The surface the binder covers on its target, a bacterial TsaA-like domain-containing protein, consists mostly of proline-rich loops, with a few residues from strands.

Target sequence: MAVTMHPIGTVRTDGAAPPRHWSVSEETGILDIAPEFARGLRDIQPGQHIVVLFHFHDSPGFTSDALVQTPPHKGVPLGVFSICSPRRPNPIGLSVLEVINVVDTHIHVKGVDMLDGTPILDIKPHITG

Starting design, a helical minibinder of 63 residues: SESGWDEEAELLMSVMSEEDKEELRSMDDQEEQISFVEEILEKSNLSEDEKDRVMRYFSEWFK

The two are predicted to dock like this:
């Protein structure tokens, strides 16, 4: 059974190089959300942290050889569902971003670690604890 | 590239000593791991473009 997902928007940045990881990035950007989803943004407020689920649109194709990979920070083989590698059956990425402001359907965020033009699949609140 | 991150992985391994690799593996905090690799790259003789590419490669393991 195939599942189809439709992006809700795109990431907008002016960076020339890929940003660093969201946990250390100071990069700002805009989540440019399609107008048909505008009502869904109603309760997003400055100072909140949001989980942004996105598509690694530049990811190479997945083969079963990538079910086990050796992350450099672990140095041992690990199954793909125990790591965050973009080489995975569905190349979905996850970043936690700080909301700076919301203007119309543009969410201004800090901590951007995606390329300009990255398709956004979904947004969820970041619940710690 | 379509082949993934082979060049960037090799660049990262080329600038890390075995002691550096062992220290990295002993950490369990993402921000600490990212900062450690950033420090190693800043002390290396890689170009700024190579440093940026390696940091992107390394960061992808946390997204």
């Amino acid at each position: 059974m195939a599942v189809t997902m439709h992006p809700i928007g795109t990431v907008r940045t002016d960076g020339a190089a890929p940003p660093r990881h969201w946990s250390v990035s100071e990069e700002t950007g805009i989540l440019d959300i399609a107008p048909e989803f505008a009502r869904g943004l109603r309760d997003i407020q400055p100072g909140q942290h949001i989980v942004v689920l996105f598509h690694f649109h530049d990811s190479p194709g997945f083969t079963s050889d990538a079910l086990v990979q050796t992350p450099p920070h672990k140095g041992v083989p690990l199954g793909v569902f125990s790591i965050c590698s973009p080489r995975r059956p569905n190349p979905i990425g996850l970043s936690v971003l700080e909301v700076i402001n919301v203007v119309d359907t543009h969410i201004h965020v800090k901590g951007v670690d995606m390329l300009d033009g990255t398709p956004i699949l979904d947004i969820k609140p970041h619940i710690t604890g | 590239s379509e082949s993934g991150w082979d060049e960037e992985a090799e660049l990262l391994m080329s600038v890390m000593s075995e002691e550096d690799k062992e220290e990295l593996r002993s950490m369990d905090d993402q921000e600490e791991q990212i900062s450690f690799v950033e420090e190693i790259l800043e002390k290396s003789n890689l170009s700024e473009d190579e440093k940026d590419r390696v940091m992107r490669y390394f960061s992808e393991w946390f997204k």

All structures and binding outcomes here are computed predictions, not measurements. Each design changes the current lead, the best binder so far, which at first is the starting design.

Binder Glu2 lies in a loop and Arg56 in helix 4. Their contacts are unknown, since the starting design cannot be placed reliably on the target. What is the verdict on Glu2Leu+Arg56Trp?

Result: Predicted to be detrimental. This design has no dependable placement either, so contacts cannot explain the decline.

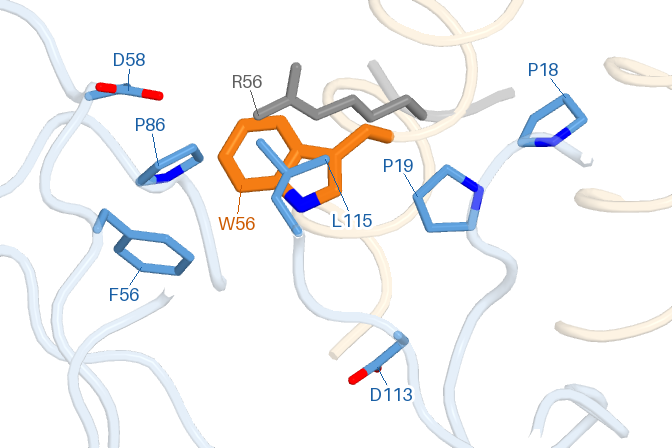
Arg56Trp with target Pro18, Pro19 and Leu115; close-ups show the old side chain in gray, the new in orange and target residues in blue. These views use one predicted model apiece and draw its polar contacts as dashes; some don't hold up in repeat predictions, and the text doesn't count them.

Could Leu12Val+Arg25Glu+Phe62Tyr, in helices 1, 2 and 4 and again without known contacts, boost binding?

Result: No, it likely reduces binding. The modelled position remains uncertain, leaving the cause open, and the starting design stays the current lead.

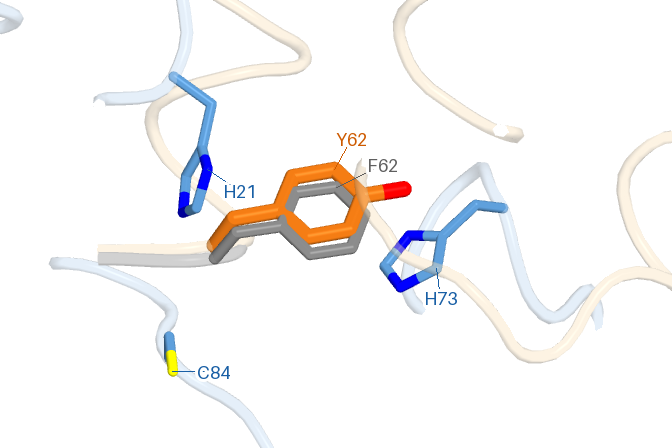
Phe62Tyr with target His21, His73 and Cys84.

What consequence does Glu2Leu+Glu60Gln have, removing two acids with unknown partners from the opening loop and helix 4?

Result: Predicted binding becomes stronger, and this design becomes the current lead. It adopts a definite position, with binder Gln60 against target Phe56 and Pro86, and Leu2 grazing target Thr63 and Arg87. A neutral amide may suit that nonpolar patch better than an acid, though neither change is tested alone.

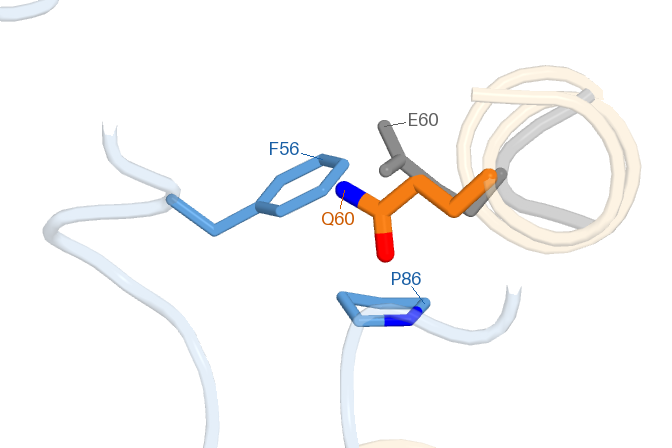
Glu60Gln with target Phe56 and Pro86.

Binder Leu24 in helix 2 rests on target His73, Gln30 in helix 3 brushes target His21, and Asp52 in helix 4 meets target Pro18. If the current lead acquires Leu24Tyr+Gln30Ser+Asp52Leu, which way does binding move?

Result: Sharply downward, in the prediction, and the binder loses its defined position. Tyrosine may be too bulky beside target His73, but any of the three changes could be responsible.

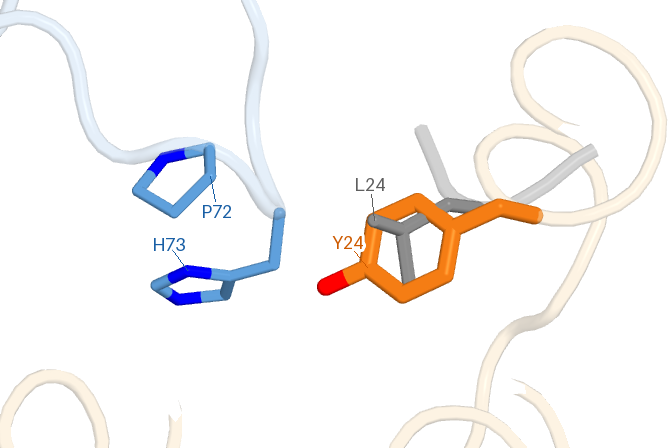
Leu24Tyr with target Pro72 and His73.

Binder Arg25 in helix 2 lies against target Lys74 and Gly75. In helix 3, Glu31 contacts target Val24, which Ser35 just reaches. Does the Arg25Tyr+Glu31Ala+Ser35Asn design lose affinity?

Result: No, it gains predicted affinity and becomes the current lead. Tyr25 covers target His73 as well as Lys74 and Gly75, Ala31 skims target Ser23 and Val24, and Asn35 hydrogen-bonds to target Arg20. Elsewhere, binder Trp61 trades target His73 for Thr70, Leu12 eases off target Pro72, and Lys63 loses a salt bridge to target Asp113. Replacing a positive charge with a ring beside the target's lysine plausibly helps, as may the new hydrogen bond.

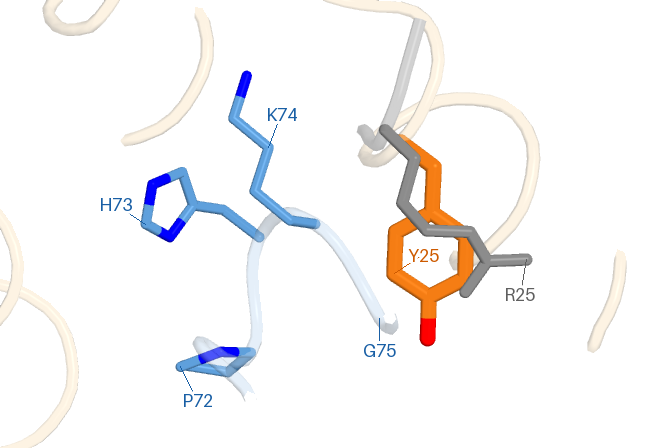
Arg25Tyr with target His73, Lys74 and Gly75.

Binder Trp5, in the opening loop, grazes target Pro60. The terminal Lys63 lies against target Phe54, Phe56 and Asp113 and hydrogen-bonds to the backbones of target Leu94 and Asp113. Gln33 in helix 3 meets target His73. What is the verdict on Trp5Tyr+Gln33Leu+Lys63Asp?

Result: Detrimental, as modelled. Tyr5 settles on target Pro60, Pro86 and Arg87, Leu33 keeps the old contact, and binder Ser59 reaches target His21. Asp63 retains both phenylalanines and the Leu94 bond and hydrogen-bonds to target His21, but sits close to target Asp113. Repulsion between those acids may outweigh the added contacts.

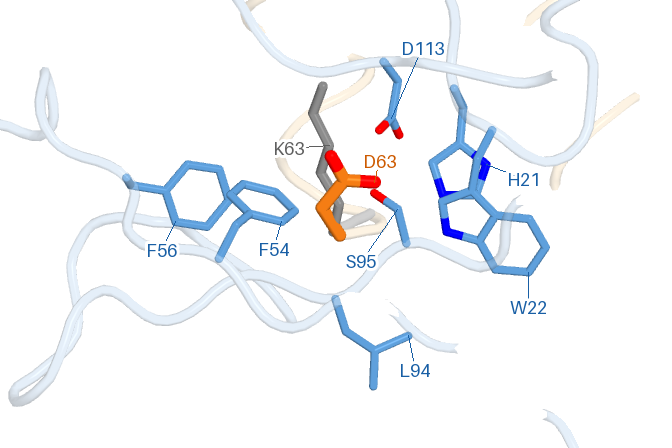
Lys63Asp with target His21, Phe54, Phe56, Leu94 and Asp113.

Binder Leu2 now has no lasting partner, Ile34 in helix 3 rests on target His21 and Val24, and Asp52 touches target Pro18. Could Leu2Trp+Ile34Thr+Asp52Leu boost binding?

Result: No, predicted binding stays about level, and the changes are not kept. Trp2 meets target Ser59 and Pro60, binder Leu52 and Met55 meet target Pro19, and Lys63 regains its salt bridge. Thr34 only brushes target Arg20, so lost packing there may offset the gains.

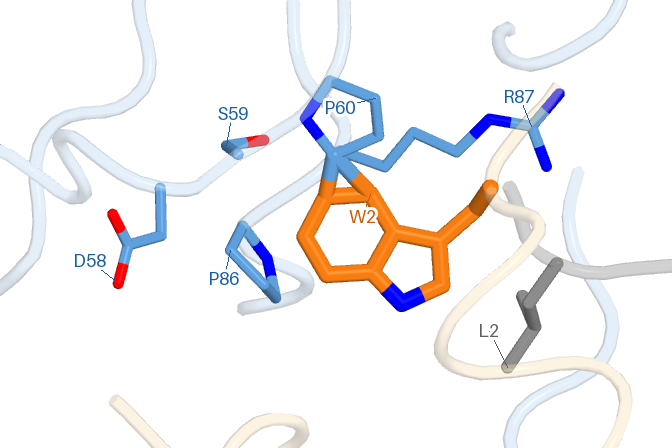
Leu2Trp with target Ser59 and Pro60, the old binder laid onto the new pose.

Binder Ser3, in the opening loop, lightly touches target Pro60 and Arg87, Leu24 rests on target His73, and Ala31 skims target Ser23 and Val24. What consequence does Ser3Gly+Leu24Phe+Ala31Gln have?

Result: Binding is expected to weaken, and no reliable arrangement emerges. A ring at binder position 24 again accompanies a loss, suggesting a poor fit without proving it.

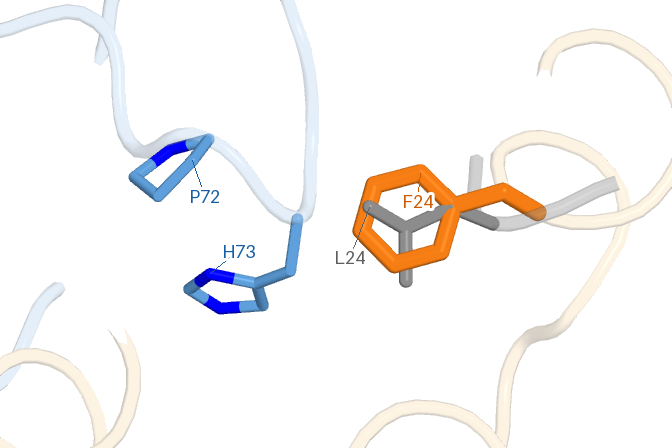
Leu24Phe with target Pro72 and His73.

Binder Glu38 in helix 3 forms a salt bridge with target Arg20, while Leu24 adjoins target His73. If the current lead acquires Leu24Phe+Glu38Arg, where does binding go?

Result: Far downward, by prediction, with no settled placement. The drop exceeds that of the previous Leu24Phe design, perhaps because Arg38 turns attraction to target Arg20 into repulsion.

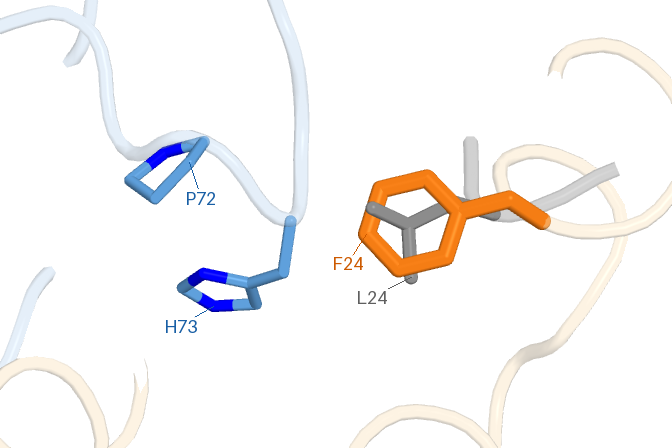
Leu24Phe beside target Pro72 and His73.

Binder Asp28 sits in a loop without a steady partner, while Asn35 and Glu38 both engage target Arg20. Does the Asp28Pro+Asn35Met+Glu38Asn design lose affinity?

Result: No, computed affinity is roughly preserved, and the current lead stands. Pro28 and Met35 make no lasting contact, Asn38 just reaches target Arg20, and binder Gln33 gains a hydrogen bond to the backbone of target His73. The bonds to the arginine seem dispensable here, or else are compensated.

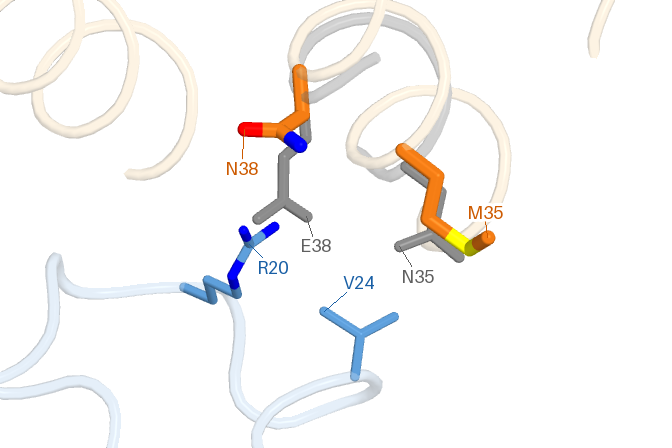
Glu38Asn and Asn35Met with target Arg20 and Val24.

Binder Ser3 grazes target Pro60 and Arg87, Glu39 in helix 3 has no regular partner, and Asp52 meets target Pro18. What is the verdict on Ser3Glu+Glu39Ala+Asp52Ala?

Result: Neutral in the prediction, so nothing carries forward. Glu3 forms a salt bridge with target Arg87, while neither alanine holds a contact. Binder Trp5 reaches target Pro86, Ser59 meets target His21, and Lys63 pairs with target Asp113. These additions bring no clear benefit, possibly because surface salt bridges compete with water.

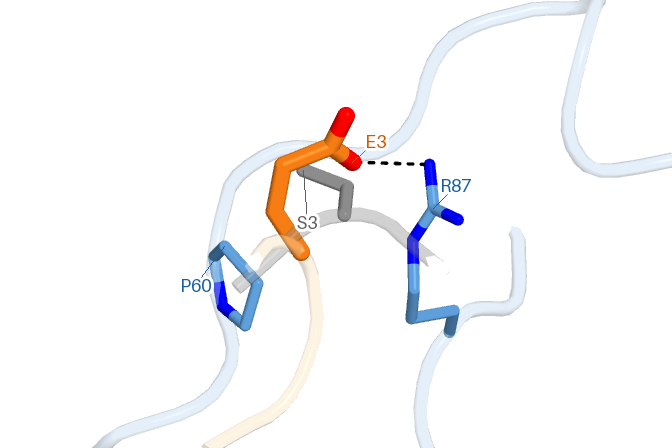
Ser3Glu with target Pro60 and Arg87.

Binder Trp61 in helix 4 nestles among target Gln69, Thr70, Pro71, Pro72, Ile83 and Ser85. Tyr25 covers target His73 to Gly75, and Leu12 brushes target Pro72. Could Leu12Met+Tyr25His+Trp61Asn boost binding?

Result: No, it is predicted to reduce binding greatly, and the binder's position becomes uncertain. The likeliest reason is that small, polar asparagine cannot replace the broad tryptophan ring, although the other changes may contribute.

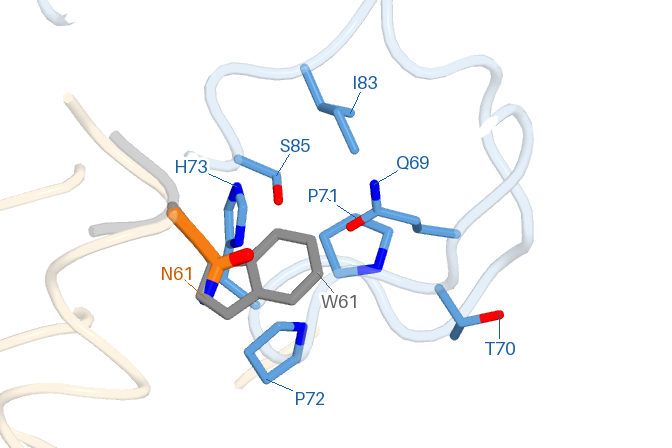
Trp61Asn with target Gln69, Thr70, Pro71, Pro72, Ile83 and Ser85.

Binder Arg56 lies on target Pro18 and Leu115, and Trp61 occupies its niche by target Pro71 and Ile83. What consequence does Arg56Leu+Trp61Val have?

Result: Modelled binding becomes much weaker, with no trustworthy placement. Valine is nonpolar but small, so position 61 may need size as well as hydrophobicity. The effect of Arg56Leu cannot be separated.

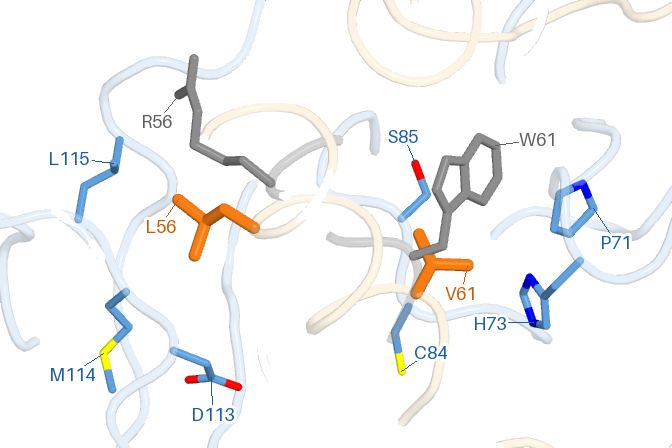
Trp61Val and Arg56Leu with target Pro71, His73, Ser85 and Leu115.

Binder Leu24 touches target His73, Ile34 touches target His21 and Val24, and Arg56 touches target Pro18 and Leu115. With Leu24Gln+Ile34Ala+Arg56Pro, which way would binding move?

Result: Steeply downward, as computed, and the binder cannot be placed with confidence. Proline probably disrupts helix 4, while the other two changes strip away nonpolar bulk.

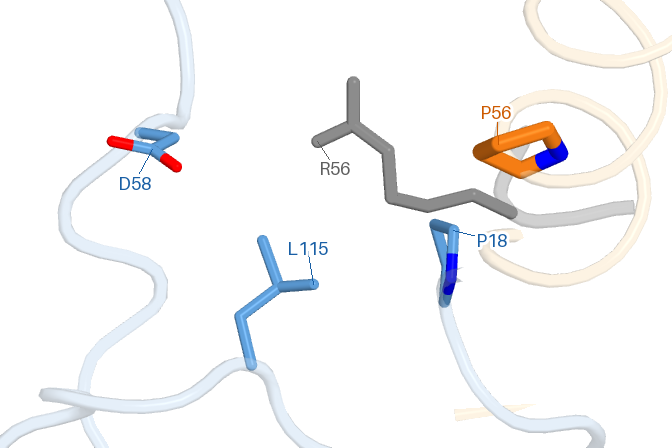
Arg56Pro with target Pro18, Asp58 and Leu115.

Binder Gln30 makes glancing contact with target His21, and Arg56 lies on target Pro18 and Leu115. Does the Gln30Thr+Arg56Trp design lose affinity?

Result: No, it gains a great deal of predicted affinity and becomes the current lead. Trp56 spans target Pro18, Pro19 and Leu115, binder Thr30 and Ser59 sit against target His21, and Asp52 leaves target Pro18. Aromatic rings stack well on prolines, which may explain part of the gain. Yet Arg56Trp also appears in the first, unfavorable design, so any benefit seems to depend on the rest of the binder, and Thr30 may share the credit.

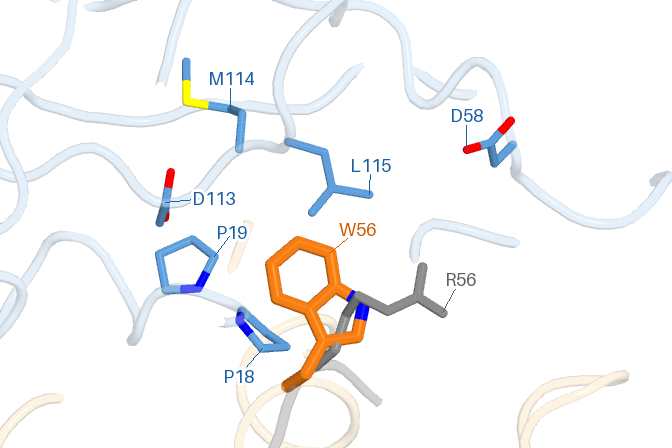
Arg56Trp with target Pro18, Pro19 and Leu115.

Binder Met13 in helix 1 grazes target Pro72, while Met16 in a loop and Asp20 in helix 2 have no steady target partners. What is the verdict on Met13Gln+Met16Leu+Asp20Gln?

Result: Predicted to be beneficial, making this the current lead. None of the new residues holds onto the target, although binder Leu12 now rests on target Pro72. The contacts explain little, and the effect may be indirect.

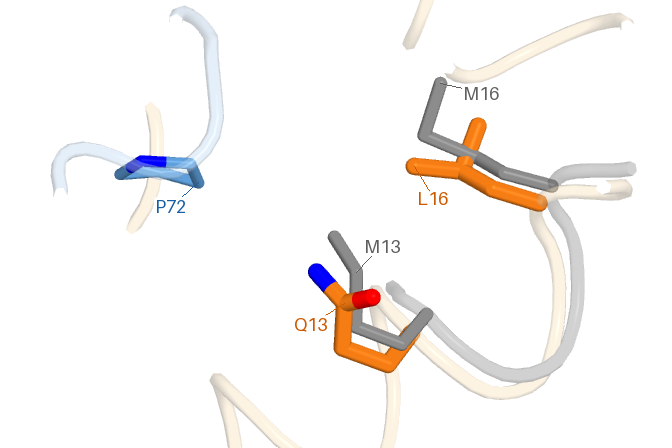
Met13Gln and Met16Leu with target Pro72.

Binder Ser1, at the chain's tip, brushes target Arg87, Leu24 meets target His73, and Trp56 covers target Pro18, Pro19 and Leu115. Could Ser1Thr+Leu24Phe+Trp56Tyr boost binding?

Result: No, predicted binding falls a long way. Phe24 and Tyr56 keep the same partners, Thr1 has none, binder Gln33 gains contact with target His73, and Glu38 loses its packing against target Arg20. These modest shifts do not account for so large a drop, though crowding at position 24 and a smaller ring at 56 are plausible causes.

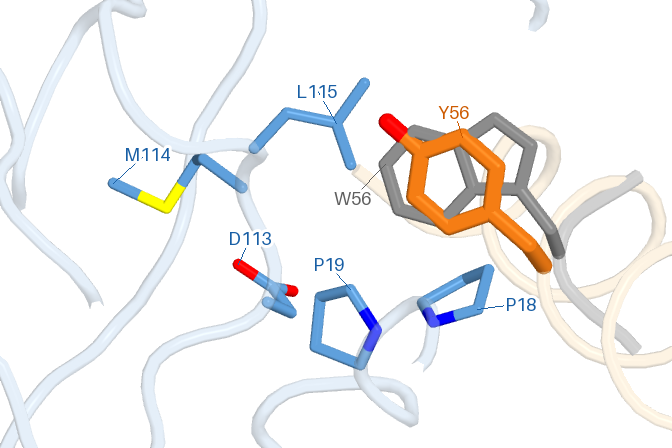
Trp56Tyr with target Pro18, Pro19 and Leu115.

The best design overall combines Glu2Leu+Glu60Gln, Arg25Tyr+Glu31Ala+Ser35Asn, Gln30Thr+Arg56Trp and Met13Gln+Met16Leu+Asp20Gln. It is predicted to bind far better than the starting design, with a confidently modelled interface.

Final sequence: SLSGWDEEAELLQSVLSEEQKEELYSMDDTAEQINFVEEILEKSNLSEDEKDRVMWYFSQWFK

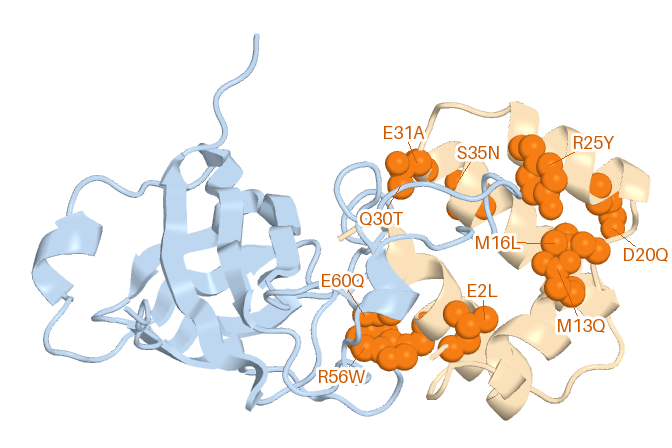
The final complex, with the target pale blue, the binder pale orange and side chains that differ from the start as orange spheres.

What does this target want from a binder? Since changes always come in groups, the preferences of single positions are inferred. The predictions favor an interface carried by helix 4, with large aromatic side chains on the target's prolines: Trp56 on target Pro18, Pro19 and Leu115, and Trp61 among target Gln69 to Pro72, Ile83 and Ser85. Binder Tyr57, Phe58 and Phe62 extend this face across target Pro72, His73 and His21. They also favor neutral Gln60 by target Pro86, and positive Lys63 near target Asp113, its backbone bonded to target Leu94.

Around that helix, the favored binder has aliphatic Leu24 and aromatic Tyr25 on the target's His73 loop, Leu12 on target Pro72, and Thr30 and Ile34 on target His21. Binder Glu38 and Asp52 form salt bridges with target Arg20, though earlier designs replace each without a net loss.

The predictions disfavor designs with a ring or glutamine at binder position 24, a small side chain at 61, proline within helix 4, or like charges facing target Arg20 or Asp113. Extra contacts from the binder's opening loop bring no evident gain.